The target is phosphoribosylaminoimidazole synthetase from Euryarchaeota, or possibly one domain of it. The site includes its last helix and the tail that follows, along with neighbouring loops and strands that carry several acidic residues.

Target sequence: MIWHRGVIQKLTASGLFYECFVIGAKIRAPINDTLFLDIYYDPTTKSYSYGLVDSELPYKGDKRILGWDDYPHEGIKEMKALKSYPHHFQFRKNEKWVFDDSPLRGDIMKDIEVVIKAVSEYLRSSTTV

Starting antibody Fv: VH: EVQLVESGPGLVKPSETLSLTCTVSRFSSKGYVWTWIRQPPGKGLEWIGGIYSSGRASYSSWAKSRVTISVDTSKNQFSLKLSSVTAADTAVYYCARRRTRRVDTNEKQNLWGQGTLVTVSS VL: DIQMTQSPSSLSASVGDRVTITCQSIKSSEYLAVGWYQQKPGKAPKLLIYEASKLESGVPSRFSGSGSGTDFTLTISSLQPEDFATYYCAGKSLNSISLTFGQGTKVEIK

Here is the predicted structure of the unmutated complex.
Amino acid sequence: MIWHRGVIQKLTASGLFYECFVIGAKIRAPINDTLFLDIYYDPTTKSYSYGLVDSELPYKGDKRILGWDDYPHEGIKEMKALKSYPHHFQFRKNEKWVFDDSPLRGDIMKDIEVVIKAVSEYLRSSTTV
Amino acid sequence: EVQLVESGPGLVKPSETLSLTCTVSRFSSKGYVWTWIRQPPGKGLEWIGGIYSSGRASYSSWAKSRVTISVDTSKNQFSLKLSSVTAADTAVYYCARRRTRRVDTNEKQNLWGQGTLVTVSS
Amino acid sequence: DIQMTQSPSSLSASVGDRVTITCQSIKSSEYLAVGWYQQKPGKAPKLLIYEASKLESGVPSRFSGSGSGTDFTLTISSLQPEDFATYYCAGKSLNSISLTFGQGTKVEIK
């Protein structure tokens, strides 16, 4: 409850999201009909997953454009080479995942500021007039 | 190829409601904003408002009190109603499809109808 | 609503001239997206530039856009006969579908 309120306040203050929903264990913050931010966070373990999702992507299942999480993905060799392992940033390039170092460590109130900034930069480079 | 065509009365009396429909040859999918823009004769372009296929709409500040935009996905149409018209509402009215997110394709980001002149006169 | 102020309102130029048109947003925001449209008489507007500086498909390379923050420009490096038209800047906030056009710049033959 407490961490949800603080995150929702930051999302609302950013002006990027027209609403914030608490759905079970996650917060979903829509930007438009097809684009939204999903925030999963466990305050006990500080495990997390923050993903920007486009429901218009043609892929079955995972429709994330980019995201940060701390899942180790032990079957992926390049993951273990990351300095931040198991923390990582991933984004799509030509329909494939690229994995990169992440500054996020499961401090949700600091993490969400980084996520909001990245979302705003994505929108700036992708929005049409 | 997607095409947009405006239709409706070309002449509307003062104080009445201007009503236009945009018919879209293929009313596909999410990711678009269905848009109305107008241009008074000899003047500039003026955004009226737009609507997602979900029914969520936004309007320019001057339009909020007088304009309703609606979408009917089953008919491949979206519409404009502008109430209490005056001579100042005489304009060419365009409907347009705007992509909400850029995609790296040869597809154009925005498509426009040809426009339809609506004259407000007694 | 974002306000976009465009200048000049008109200009006269000859074929081959370099033409520059400016557009200013009154509301400064890191969340502003800007584009440029061309309109010929009796025709719907045509998108030339999006994201301030990127050319739409099929637009000649003599058109270029620049700027950030509140100040944006459209440049035609060597004006051609088909470029005599009215030009509009357009702006929006990244989280909104609201769109604002500048007042337009008519480019006329000298």

Every structure and binding verdict here comes from computation, not from experiment. Binder residues are marked heavy or light, and unmarked residues belong to the target. Numbering is sequential along each chain.

## Round 1

Heavy K30 rests against T34 and E56, while heavy S54 only grazes D33. How would you describe the impact of heavy K30Y/S54R on binding?

Prediction: Positive, most likely, and both edits enter the working design. The pose shifts, placing heavy Y30 against L57 and P58. Heavy R54 meets E56 and hydrogen-bonds to the S55 and L57 backbones, despite the positive K63 nearby. Either the ring packing or the hydrogen bonds could account for the gain.

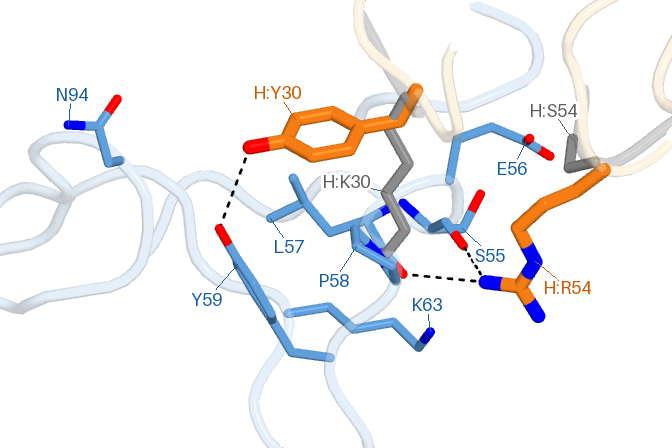
Heavy K30Y/S54R near E56, L57 and P58, with old side chains gray, new ones orange and target residues blue. Throughout, dashed lines are the polar contacts of just the one model drawn; the description keeps to bonds found in a majority of the models.

## Round 2

Heavy R54 reaches the backbone on either side of E56. Up, down or flat: how does heavy R54H affect binding?

Prediction: Down, sharply. No reliable pose emerges, so arginine stays. Histidine is shorter and mostly neutral, which may suit this acidic region poorly.

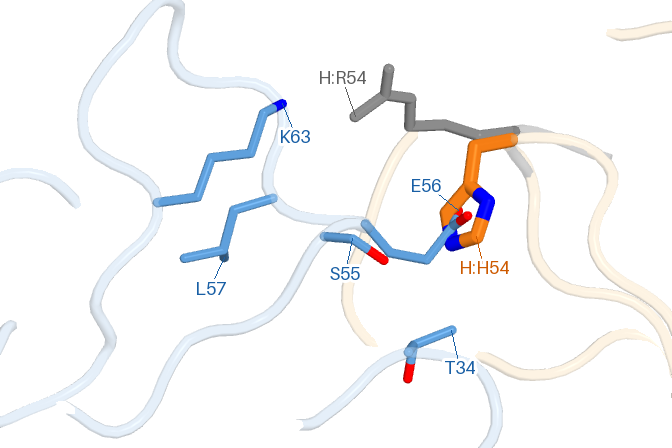
Heavy R54H with S55, E56, L57 and K63.

## Round 3

Heavy Y30 lies against L57 and P58. If heavy Y30K were the only difference from the working design, would binding remain the same?

Prediction: No, it would decrease greatly. With lysine restored, the antibody cannot be placed with confidence. Tyrosine therefore matters, at least alongside heavy R54, perhaps because its ring offers a broad packing surface.

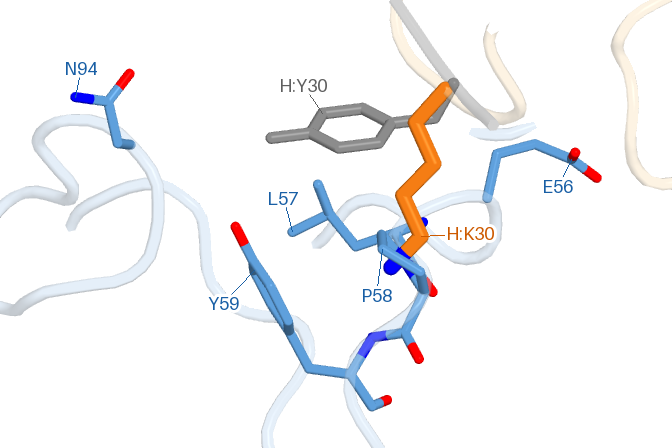
Heavy Y30K beside E56, L57 and P58.

## Round 4

Heavy R101 forms a salt bridge with D54 and a backbone hydrogen bond with S126, while light S96 has no lasting contact. Is heavy R101Y/light S96G worth making?

Prediction: Probably not; binding is expected to fall steeply. The pose becomes uncertain. Removing the charge that pairs with D54 is a plausible cause, though glycine might also loosen the light chain's third binding loop.

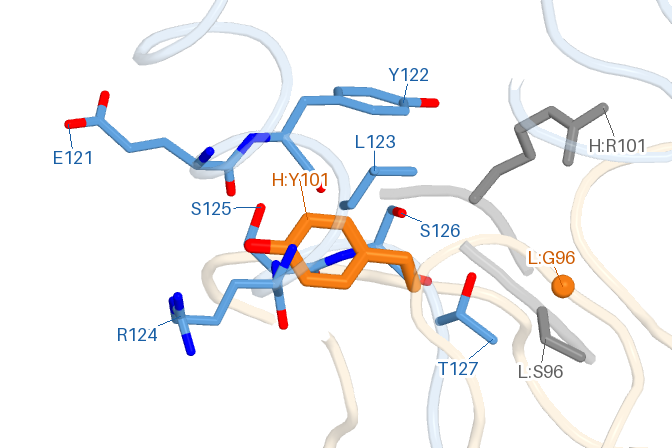
Heavy R101Y/light S96G with the target stretch from E121 to T127.

## Round 5

Light K92 leans on T127 and V129 in the tail. What impact would you expect light K92A to have on binding?

Prediction: Positive, most likely, and the edit is kept. Alanine retains only the V129 contact, while heavy Y30 moves from L57 and P58 to T34. A small nonpolar group may accommodate the target's valine better than a long, charged one.

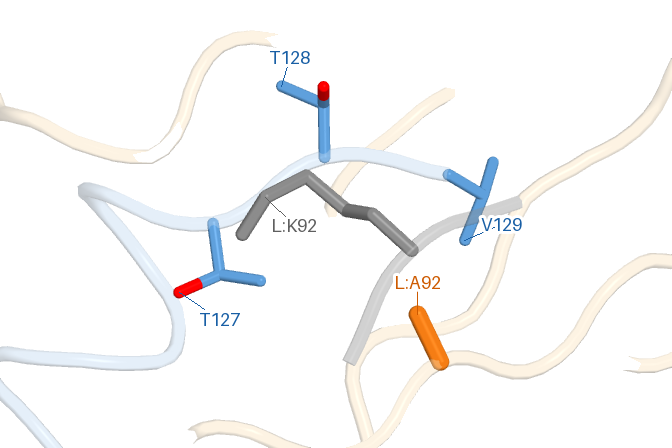
Light K92A beside T127, T128 and V129.

## Round 6

Light S93 just brushes T127. Does light S93G send binding up, send it down or leave it flat?

Prediction: Flat. Glycine makes equally little contact, and although heavy chain contacts rearrange, the serine side chain appears to contribute little. The edit is not adopted.

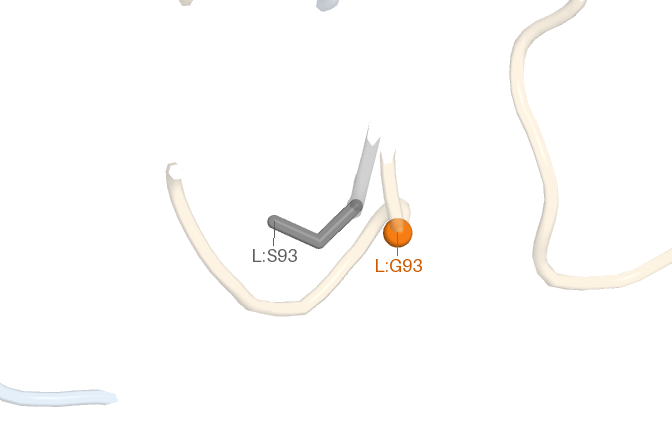
Light S93G, with no target residue near enough to draw.

## Round 7

Heavy R56 touches Y18, and light Y31 touches L16. With heavy R56Q/light Y31D as the only difference, would binding remain the same?

Prediction: No, it would decrease. Heavy Q56 still meets Y18, and light D31 trades L16 for a salt bridge with R124, but heavy R98 loses its hold on the tail. The new bridge may not repay those losses, though neither edit can be blamed alone. Both are dropped.

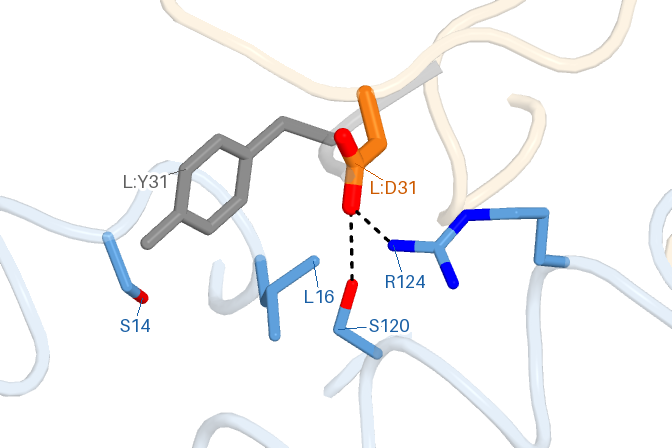
Light Y31D near L16, S120 and R124.

## Round 8

In the working design, heavy R54 now hydrogen-bonds to the D33 backbone. Is heavy R54Y worth it?

Prediction: Probably not; binding is predicted to fall. Tyrosine settles against T34 without that bond. As with histidine, a ring seems a poor substitute for a flexible, positive hydrogen-bond donor.

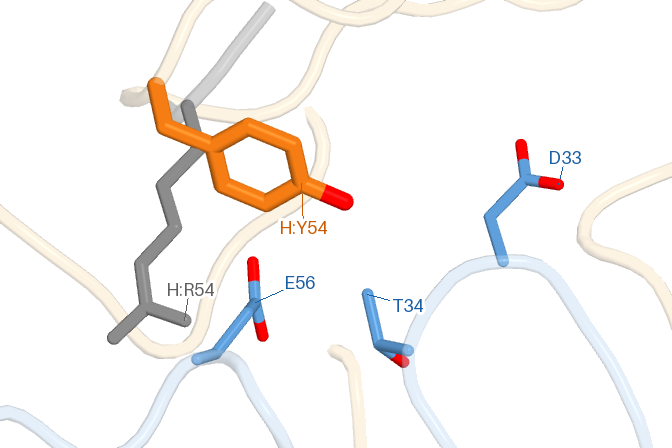
Heavy R54Y near D33, T34 and E56.

## Round 9

Light Y31, in the light chain's first binding loop, still rests on L16. How would you describe the effect of light Y31R on binding?

Prediction: Positive, most likely, so it is carried forward. Arginine keeps the L16 contact and adds a hydrogen bond to the G15 backbone. Heavy Y30 also gains a hydrogen bond to D54 and packing against L57, so the benefit may be spread across the interface.

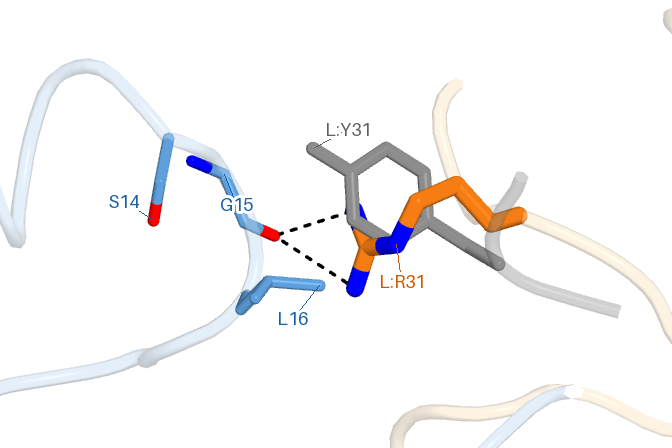
Light Y31R beside S14, G15 and L16.

## Round 10

Heavy Q109 scarcely reaches T128. Up, down or flat: where does heavy Q109F take binding?

Prediction: Flat. The ring does contact T128, but hydrogen bonds from heavy R99 to S126 and light R31 to G15 disappear, possibly cancelling the gain. Glutamine stays.

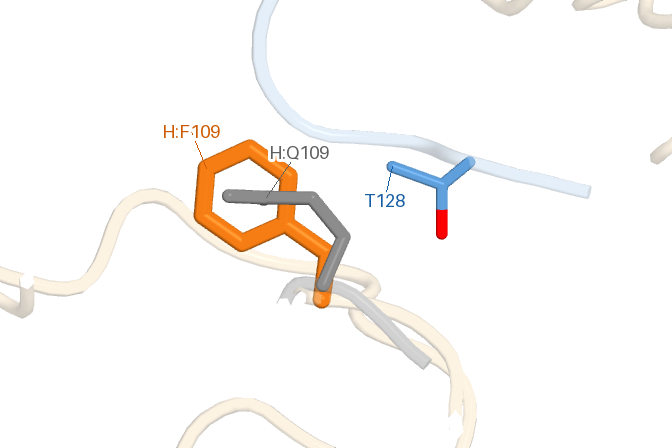
Heavy Q109F beside T128.

## Round 11

Heavy T100 skims S126, and light A33 sits against T127. If heavy T100S/light A33V were the only change, would binding hold steady?

Prediction: No, it would increase, and both edits are kept. Heavy S100 still only skims S126, whereas light V33 reaches R124 as well as T127. Valine's extra bulk may fill space near the end of the helix, but neither edit is tested alone.

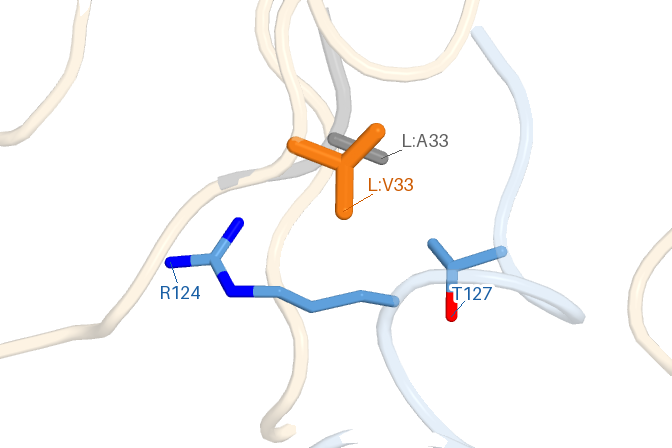
Light A33V with R124 and T127.

## Round 12

Heavy R56 now lies against D33, while heavy R98 hydrogen-bonds to the T128 backbone and touches V129. Would heavy R56K/R98G be worthwhile?

Prediction: Probably not; a large loss of binding is expected. No dependable pose is found. Glycine removes a side chain that holds the tail and may make its loop floppier, although the lysine could share the blame.

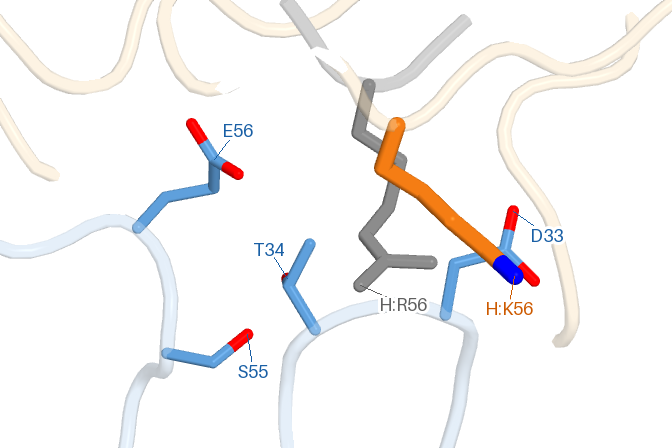
Heavy R56K near D33, T34 and E56.

## Round 13

Light R31 now touches L16 and hydrogen-bonds to S120, close to the like-charged R124. Light S93 hardly meets T127. What is the impact of light R31E/S93Y on binding?

Prediction: Negative, most likely. Light E31 forms a salt bridge with R124, and light Y93 remains peripheral. However, the pose shifts and heavy Y30 loses D54 and L57. As in round 7, an attractive local charge pair may come at the expense of contacts elsewhere, though the second edit again clouds the cause. Neither is kept.

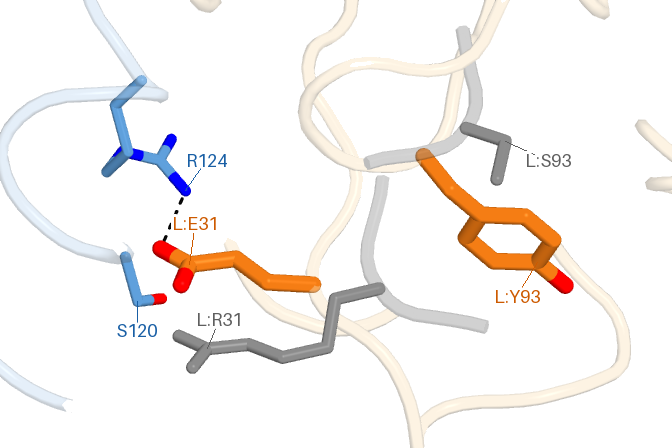
Light R31E/S93Y with S120 and R124.

## Round 14

Heavy R101 pairs with D54, hydrogen-bonds to T34, touches L35 and bonds backbone to backbone with S126. Is binding up, down or flat with heavy R101N?

Prediction: Down, by a wide margin. Asparagine preserves the T34 and L35 contacts but loses the salt bridge and the S126 bond. Together with round 4, this suggests that the position needs arginine's reach and charge.

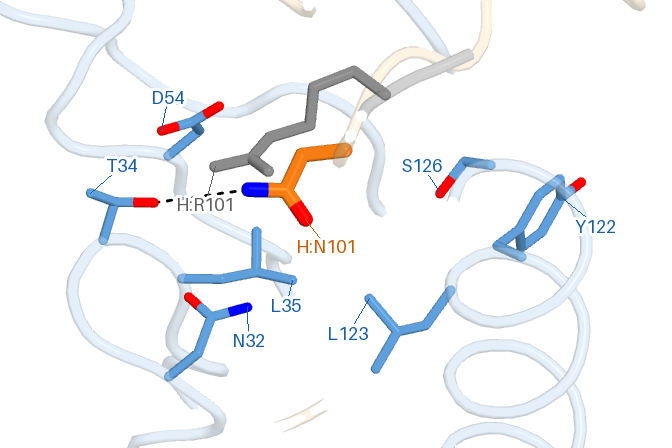
Heavy R101N among T34, L35, D54 and S126.

## Round 15

Heavy R98 holds the T128 backbone and lies against V129. If heavy R98K were the only difference, would binding remain the same?

Prediction: Yes, about the same. Lysine reproduces both contacts, suggesting that either long, positive donor serves here. The working design keeps arginine.

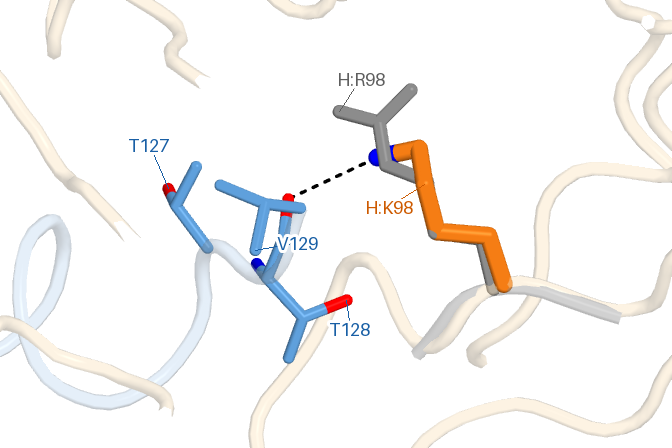
Heavy R98K beside T127, T128 and V129.

## Round 16

Heavy Q109 and light L32 make only glancing contact with T128 and R124, respectively. Is heavy Q109Y/light L32D worth a try?

Prediction: Probably not; weaker binding is expected, and the pair is set aside. Heavy Y109 finds no consistent partner, light D32 still only grazes R124, and heavy R98 slips off V129. These small changes do not clearly explain the decline.

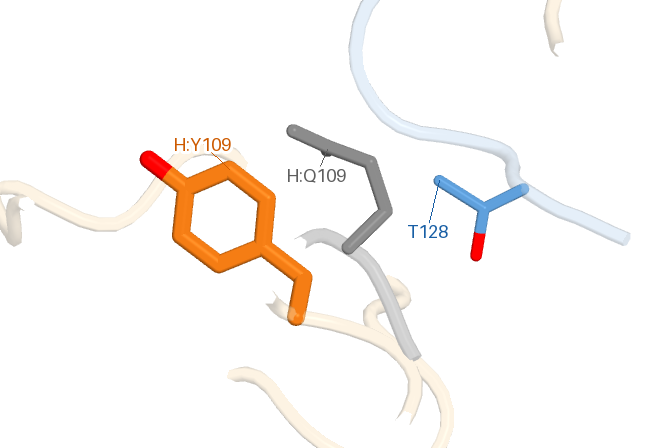
Heavy Q109Y near T128.

## Round 17

Heavy Y30 hydrogen-bonds to D54 and lies across D54, E56, L57 and P58. How would you judge the impact of heavy Y30I on binding?

Prediction: Strongly negative, most likely, so tyrosine stays. Isoleucine retains only the E56 contact. Since lysine also fares badly, the position probably benefits from both the broad ring and the hydroxyl.

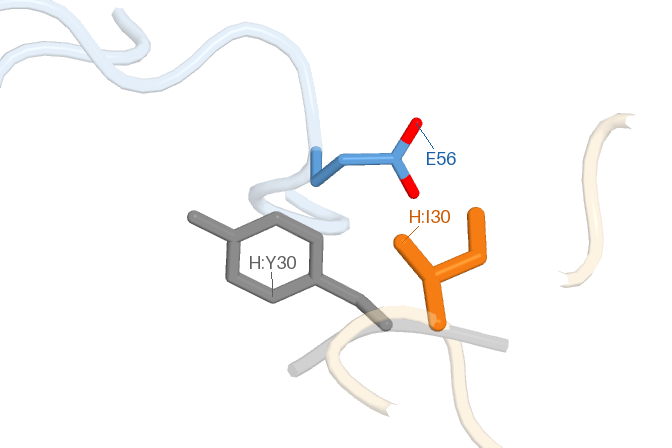
Heavy Y30I beside E56.

## What the target wants

The best design overall is the one from round 11, carrying heavy K30Y/S54R/T100S and light Y31R/A33V/K92A. It is predicted to bind far better than the starting antibody, and its interface is modelled with confidence.

Final sequence: VH: EVQLVESGPGLVKPSETLSLTCTVSRFSSYGYVWTWIRQPPGKGLEWIGGIYSRGRASYSSWAKSRVTISVDTSKNQFSLKLSSVTAADTAVYYCARRRSRRVDTNEKQNLWGQGTLVTVSS VL: DIQMTQSPSSLSASVGDRVTITCQSIKSSERLVVGWYQQKPGKAPKLLIYEASKLESGVPSRFSGSGSGTDFTLTISSLQPEDFATYYCAGASLNSISLTFGQGTKVEIK

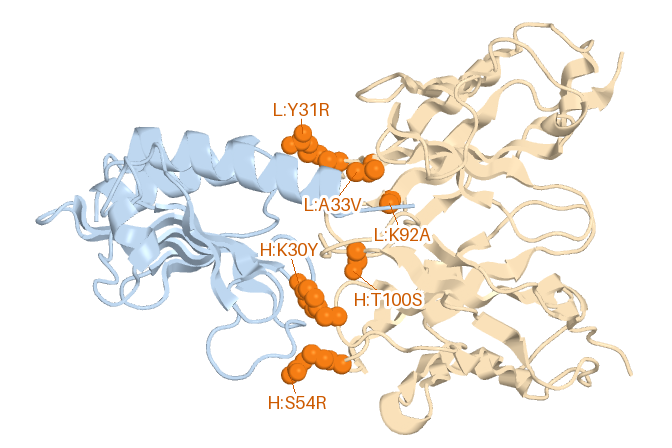
The whole final complex, with the target pale blue, the binder pale orange and side chains that differ from the start as orange spheres.

Around the acidic region containing D33, D54 and E56, the predictions favor tyrosine at heavy 30 for packing and hydrogen bonding, arginine at heavy 101 for the D54 salt bridge, and arginine at heavy 54. Every replacement tried for these three lowers predicted binding.

Along the last helix and tail, they favor arginine or lysine at heavy 98, a small nonpolar residue at light 92, and arginine at light 31, which touches L16 and S120. Valine at light 33 is favored in combination with serine at heavy 100. Heavy R99, heavy R102, heavy N110 and light Y37 add modelled hydrogen bonds, and light L94 and light L99 add packing, though no edit tests them.

The predictions give no reason to put aromatic bulk at heavy 109. On the weaker evidence of paired edits, they also discourage glycine at heavy 98 and an acidic residue at light 31, even one that forms a salt bridge with R124.